User: Which surface does this antibody Fv cover on its target, a DUF3558 domain-containing protein from Labedaea rhizosphaerae?

Target: MSACSFGANGSGFRVHDVPGCMLTAAEVTRQSGLSMSSAVDAGAHTALPDGERLCVYSGPGRERVSVQVMLTDHDGAFAEQRKQLSTASDVSSVEVGDEAARGVTIRDFGSRITIVARVGAGYLRVDVDAPYALGTSAPVRAEHLANACVEAMTA

Starting Fv: VH: EVQLQQPGPVLVKPGASVRMSCKASGYTSTSSTTNWVKQSHGKSLEWIGIISPLAGFLKYNQKFKGKATLTVDTSSSTAYMELNSLTSEDSAVYYCTRHIDYSDSSEPFEYWGQGTSVTVSS VL: DVVLTQTPLSLPVNIGDQASISCKSTKSLNPFNVLDELDWYLQKPGQSPQLLIYLVFLRASGVPDRFSGSGSGTDFTLKISRVEAEDLGVYYCFQYDGPYTFGSGTKLEIK

Structure prediction before any mutation:
Amino acid sequence: MSACSFGANGSGFRVHDVPGCMLTAAEVTRQSGLSMSSAVDAGAHTALPDGERLCVYSGPGRERVSVQVMLTDHDGAFAEQRKQLSTASDVSSVEVGDEAARGVTIRDFGSRITIVARVGAGYLRVDVDAPYALGTSAPVRAEHLANACVEAMTA
Amino acid sequence: EVQLQQPGPVLVKPGASVRMSCKASGYTSTSSTTNWVKQSHGKSLEWIGIISPLAGFLKYNQKFKGKATLTVDTSSSTAYMELNSLTSEDSAVYYCTRHIDYSDSSEPFEYWGQGTSVTVSS
Amino acid sequence: DVVLTQTPLSLPVNIGDQASISCKSTKSLNPFNVLDELDWYLQKPGQSPQLLIYLVFLRASGVPDRFSGSGSGTDFTLKISRVEAEDLGVYYCFQYDGPYTFGSGTKLEIK
């Protein structure tokens, strides 16, 4: 049997270098159900640590999606963020990457759905600031978006 | 054109109550979230509270709890704030502000009323 | 509670000058967030406040690119590369991670 690109003993995910915004505003709209009119590469506006990518998607009503990627999680960001997320009111394990958690926080403008995931040697965080009108579908839509992000960072 | 209409200046005596409105026009959503903000003469802005009728969410700055009461009439797209037991410290301009859910990103997503000036004078 | 302190309180300028306004918070705004929840407002004379910058560095719709925001943690800055007459008024920073608070205000005015 020929060697796999992932190696016999490792994660099934291999993170590749990606642009600051891996997905278009249109793709985020399809996955999240939020109308996104812009995608802004934060690295073009502020200095980010080496190997970090951060994109901010904005809609007309302050709907926001942020996607943070670390190509290699040297500092244990996944473990720290999962620990912090467990102080949120609704935390569950979800099927994203190698290991992931989803939290839901009630905010003054709507709900924030946060997904943090370990993806191979890397880390993914997705925040979806959903208006109250999306109701109970927002967490599932955030998971769809997070899985689209895993696909983009490992393709 | 989206507008938030607030009433004009009000002169009231100490101990009275005042109820002011914030009526939206130029959009059809009834689910918008309304914030109220106080600006005393020559001073900064203070957040009073937030009401979101769809989520049933109502939250006050602790400083204004018991002073302000927020309500909404969704059928008329009108938010209300009542201030009770007025003193001279309540003399200020009171703004309402809303986030508007548009599909067109060229429009502002946050709108402010012009403010209601309240003067409490003996 | 978070206190936002702006400096200077008054900033006299000539048209065409650069301007820089500082906002400092008593606590870091981003222990748990990827993006600091700090906005900038402009209140022109006789008008309501209007949103200028959100999430530290993103310009609101219709805001010219001569406005830029930066900072993290406790220290935030608004810069205007070339002041125009329409930029005059009072600038406020505003945070909404926890209790909402406005900064002390900075008046941008002609010398």

Expert: It covers strands bearing arginines and a hydrophobic patch around V56, plus the loops around R62, D108 and Y132. Numbering is sequential along each chain. All structures and binding effects here are computed predictions, with none measured in a laboratory. Each variant is built on and compared with the template, the best design so far.

User: What does heavy-chain F109Y do?

Expert: This CDR-H3 phenylalanine rests against target P60, G61 and R62. The variant scores far below the template and has no reliable pose. The added hydroxyl may not fit against that loop.

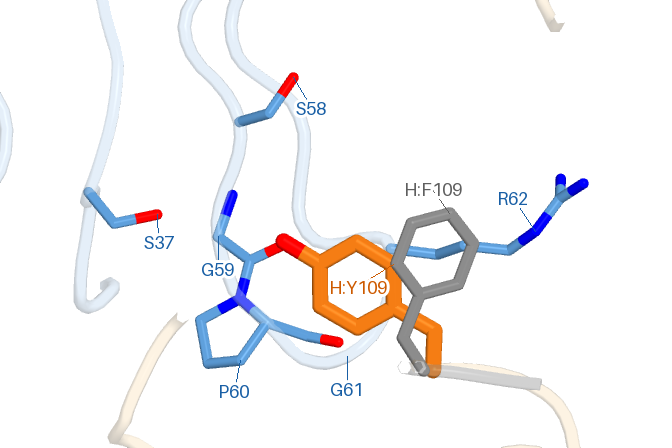
Heavy-chain F109Y is overlaid on the earlier pose near target P60, G61 and R62, with the old side chain gray, the new orange and target residues blue. Dashes in these pictures mark polar contacts in a single prediction; some don't hold up in repeat predictions, and the text doesn't count them.

User: And light-chain Y54I?

Expert: The framework tyrosine hydrogen-bonds to target S58 and lies against R64. Isoleucine is strongly disfavored by the calculation. It only grazes R62 and R64, probably lacking the reach of the ring and its hydroxyl.

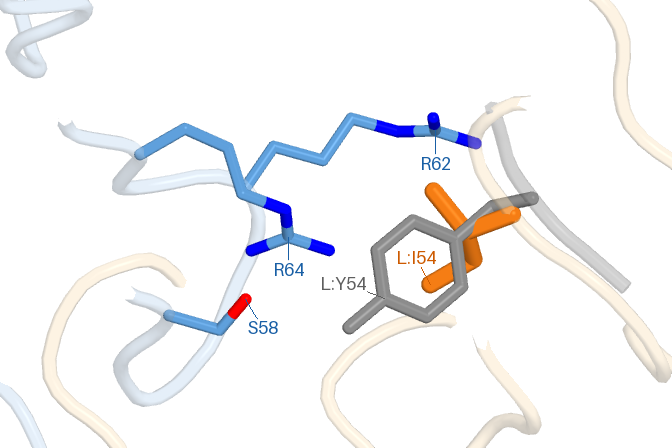
Light-chain Y54I is shown with target S58, R62 and R64.

User: What about light-chain Y54T?

Expert: Replacing the same tyrosine beside target S58 and R64 is predicted to impair binding. Threonine also just brushes R62 and R64, again suggesting insufficient reach. The contacts don't explain why it costs less than isoleucine.

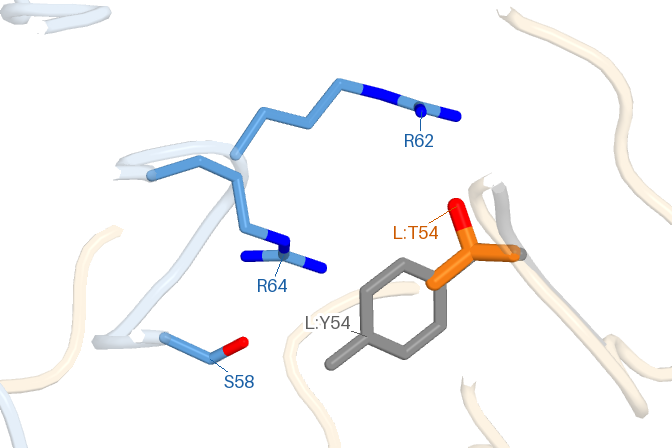
Light-chain Y54T appears beside target S58, R62 and R64.

User: How does light-chain V34Y fare?

Expert: This CDR-L1 valine nestles among target L54, Q68 and R125. The variant scores far below the template and cannot be placed confidently. Tyrosine is probably too bulky for that space.

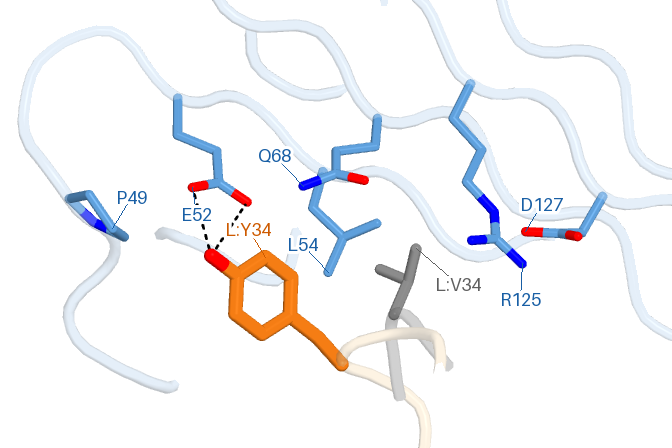
Light-chain V34Y is drawn among target L54, Q68 and R125.

User: What happens with light-chain D39E?

Expert: The CDR-L1 aspartate forms a salt bridge with target R62. The calculation disfavors glutamate. The bridge survives and light-chain Y41 gains a hydrogen bond to R62, but light-chain N33 loses its bond to target R112, and light-chain V34 leaves target R125. The longer side chain may displace the loop.

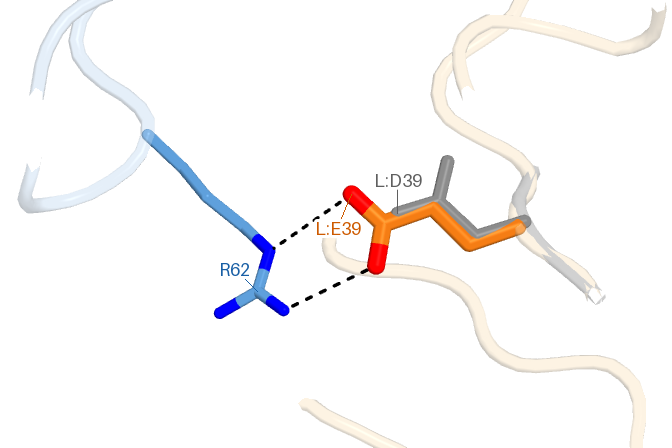
Light-chain D39E faces target R62, with the old binder overlaid on the new pose.

User: And heavy-chain I50V?

Expert: Isoleucine here, in CDR-H2, touches target D108. Valine scores below it and holds no consistent contact, presumably being too short. Light-chain L35 picks up target S66, but hydrogen bonds disappear from heavy-chain H99 to target R62 and from light-chain N33 to target R112.

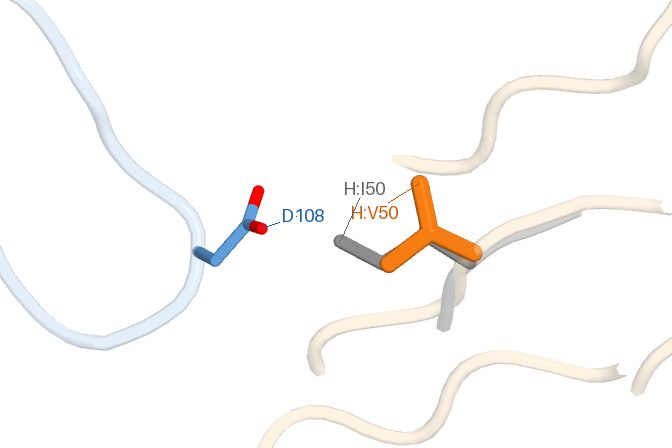
Heavy-chain I50V is shown near target D108 in the new pose.

User: What about light-chain L58R?

Expert: This CDR-L2 leucine covers target V40 and V56. Arginine is predicted to impair binding severely, leaving no dependable pose. A charged group likely suits those nonpolar valines poorly.

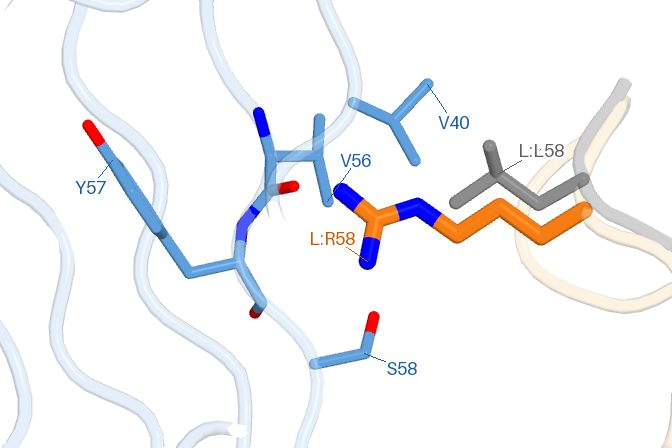
Light-chain L58R is overlaid on the earlier pose near target V40 and V56.

User: How does heavy-chain D101E compare?

Expert: The CDR-H3 aspartate only skims target G61 and E63. Glutamate is heavily disfavored, and the pose becomes uncertain. Such faint contacts don't explain this, though a longer acid might approach E63 and be repelled.

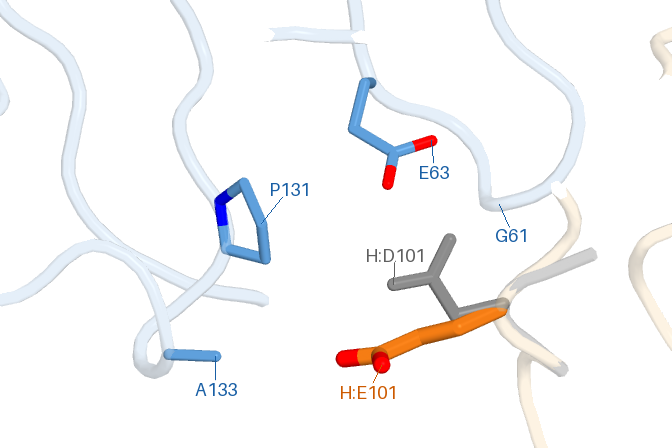
Heavy-chain D101E is overlaid on the earlier pose near target G61, E63 and P131.

User: What does heavy-chain K59L do?

Expert: This CDR-H2 lysine is in marginal contact with target D108. Leucine scores far below the template, with no trustworthy placement. A positive charge near that aspartate may matter even without close contact.

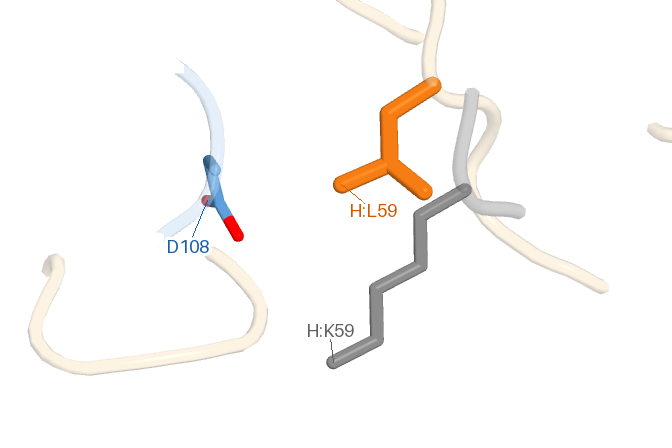
Heavy-chain K59L appears with target D108.

User: And light-chain Y96D?

Expert: The CDR-L3 tyrosine lightly touches target R62, R64 and R107. Aspartate is disfavored by the calculation. It merely grazes R62 and R107, while the pose shifts and heavy-chain W47 and K59 meet target F109. With no salt bridge formed, the charge apparently cannot make up for the missing ring.

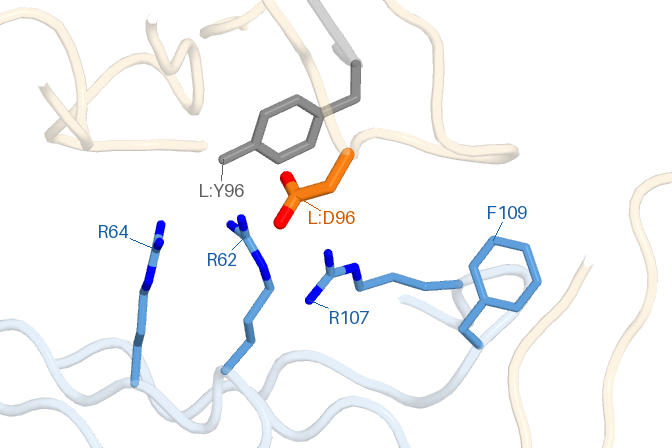
Light-chain Y96D is drawn with target R62, R64, R107 and F109.

User: What about light-chain E37D?

Expert: This CDR-L1 glutamate forms salt bridges with target R107 and R112. Shortening it is predicted to impair binding greatly. The bridges persist, but the acid now lies near target D129. Light-chain N33 trades its hydrogen bond to R112 for packing, and light-chain F32 reaches target A88. Charge repulsion and the lost bond plausibly outweigh the added packing.

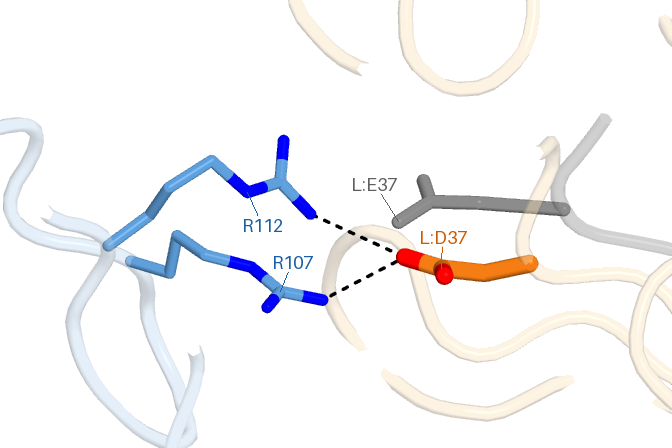
Light-chain E37D is shown with target R107 and R112.

User: How does heavy-chain F109V fare?

Expert: It removes the ring lying on target P60, G61 and R62. The variant scores far below the template and lacks a reliable pose. Together with the tyrosine result, this suggests a site fitted to phenylalanine's size and nonpolar edge.

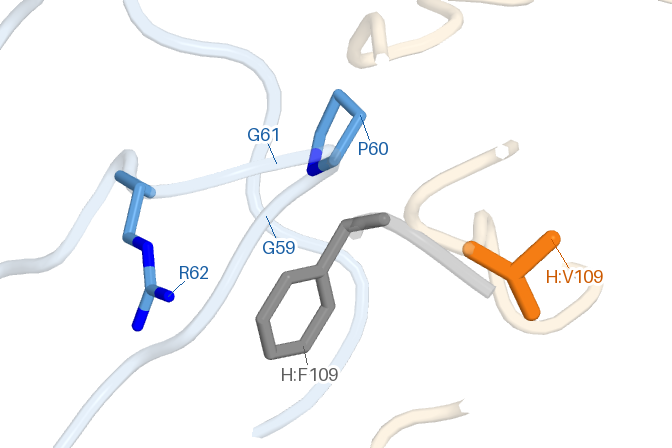
Heavy-chain F109V appears beside target P60, G61 and R62.

User: What happens with light-chain F32P?

Expert: This CDR-L1 phenylalanine leans on target Q84, and its backbone hydrogen-bonds to R125. The calculation strongly disfavors proline and settles on no clear pose. Proline removes the ring and may also bend the backbone away from R125.

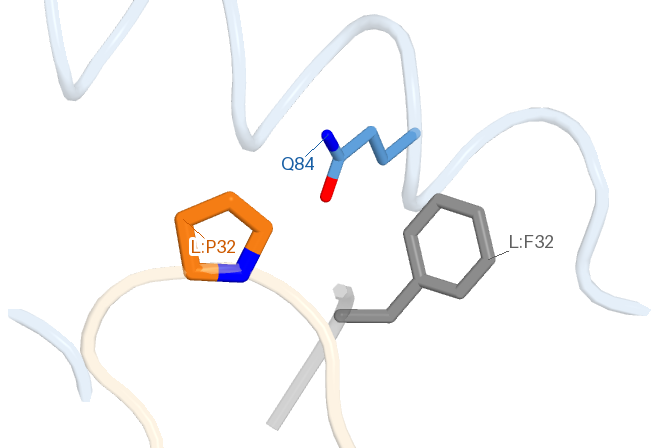
Light-chain F32P is overlaid on the earlier pose near target Q84.

User: And heavy-chain F57I?

Expert: The CDR-H2 phenylalanine sits against target D108. Isoleucine is predicted to improve binding, so this variant becomes the template. The D108 contact remains, and light-chain F57, a separate residue, gains packing against target V40 and V56. The smaller side chain may let the Fv settle more closely.

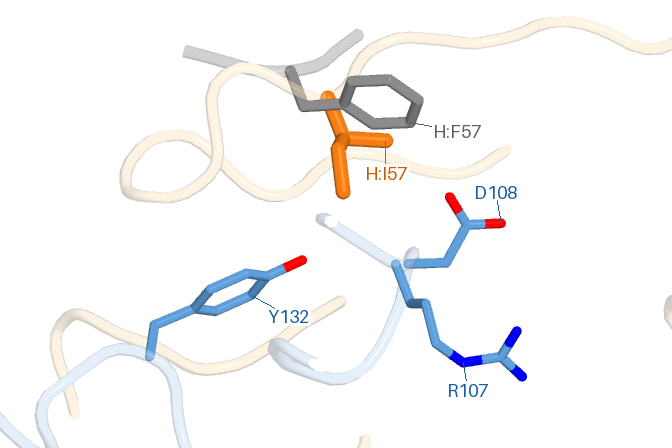
Heavy-chain F57I is shown with target R107, D108 and Y132 in the new pose.

User: What does heavy-chain S106I do?

Expert: This CDR-H3 serine has no lasting contact with the target. The variant scores far below the new template. Isoleucine finds no partner either, but the pose shifts: heavy-chain H99 loses its bond and packing with target R62, and heavy-chain F109 leaves target G61. A bulky, branched residue may reshape the loop.

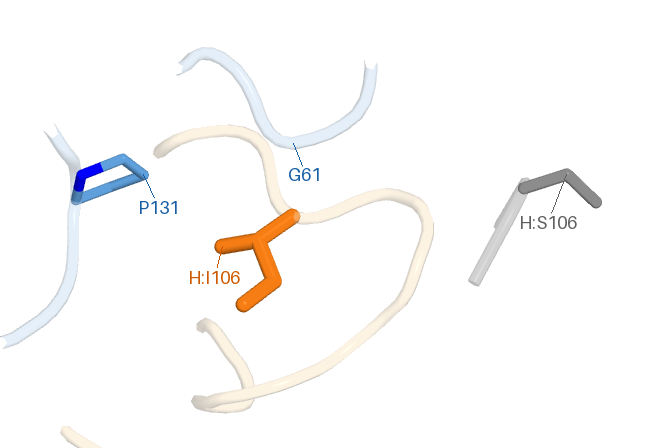
Heavy-chain S106I is drawn with target G61 and P131 in the new pose.

User: What about heavy-chain P108V?

Expert: This CDR-H3 proline likewise has no lasting target contact. Valine is favored by the calculation and joins the template. Its backbone hydrogen-bonds to the backbone of target R62 and to E63, and it rests against P131. Heavy-chain D101 gains a bond to the backbone of target Y132, and heavy-chain E107 meets target P60, though it also nears the like-charged E63. Heavy-chain H99 and F109 stop packing against R62. Replacing proline frees a backbone NH and relaxes the loop, which probably permits the new bonds.

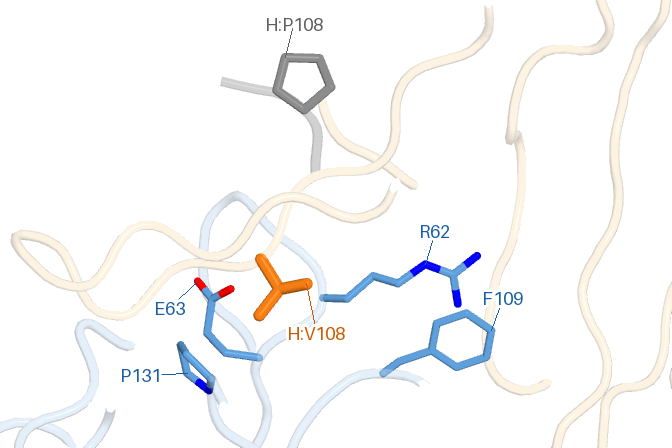
Heavy-chain P108V appears with target R62, E63 and P131 in the new pose.

User: And heavy-chain F109P?

Expert: In this template the phenylalanine covers target P60 and G61. Proline scores below it and keeps no stable contact. Heavy-chain D101 loses its bond to target Y132, and heavy-chain E107 moves off target E63. Losing the ring likely loosens CDR-H3.

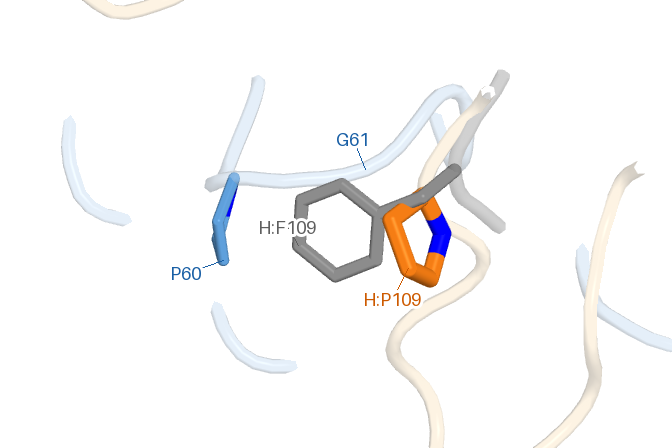
Heavy-chain F109P is shown beside target P60 and G61.

User: Which design is best overall?

Expert: Heavy-chain F57I+P108V, which scores far above the start and has a confidently predicted interface.

Final Fv: VH: EVQLQQPGPVLVKPGASVRMSCKASGYTSTSSTTNWVKQSHGKSLEWIGIISPLAGILKYNQKFKGKATLTVDTSSSTAYMELNSLTSEDSAVYYCTRHIDYSDSSEVFEYWGQGTSVTVSS VL: DVVLTQTPLSLPVNIGDQASISCKSTKSLNPFNVLDELDWYLQKPGQSPQLLIYLVFLRASGVPDRFSGSGSGTDFTLKISRVEAEDLGVYYCFQYDGPYTFGSGTKLEIK

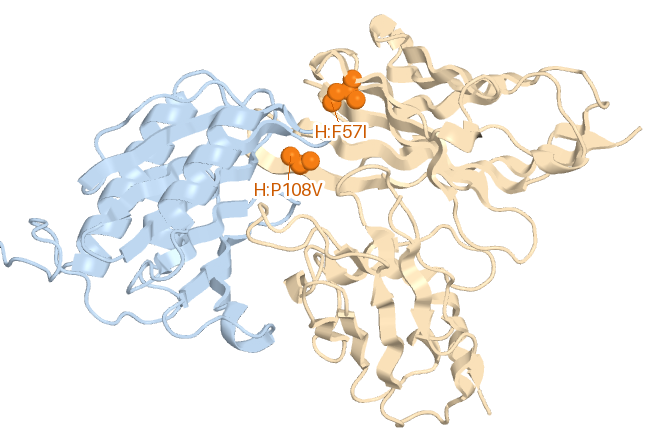
The whole complex shows the target in pale blue, the binder in pale orange and the heavy-chain F57I+P108V side chains as orange spheres.

User: What does this target want from a binder?

Expert: The predictions favor acids of the appropriate length facing its arginines: light-chain E37 for target R107 and R112, and light-chain D39 and heavy-chain E110 for target R62. Over the strands they favor compact or nonpolar side chains, as in light-chain V34 and L58. Aromatic rings are preferred to the tested replacements at light-chain F32, Y54 and Y96 and at heavy-chain F109.

Around target D108, the favored arrangement is heavy-chain I50 and I57 for packing, with heavy-chain K59 forming a salt bridge in the final model. Beside target R62 and E63, it is a backbone free to hydrogen-bond, as at heavy-chain V108.

The predictions argue against charge on the valine patch, extra bulk at light-chain V34 or heavy-chain S106, and assuming that aspartate and glutamate are interchangeable, even at a lightly touching position such as heavy-chain D101 in the starting design.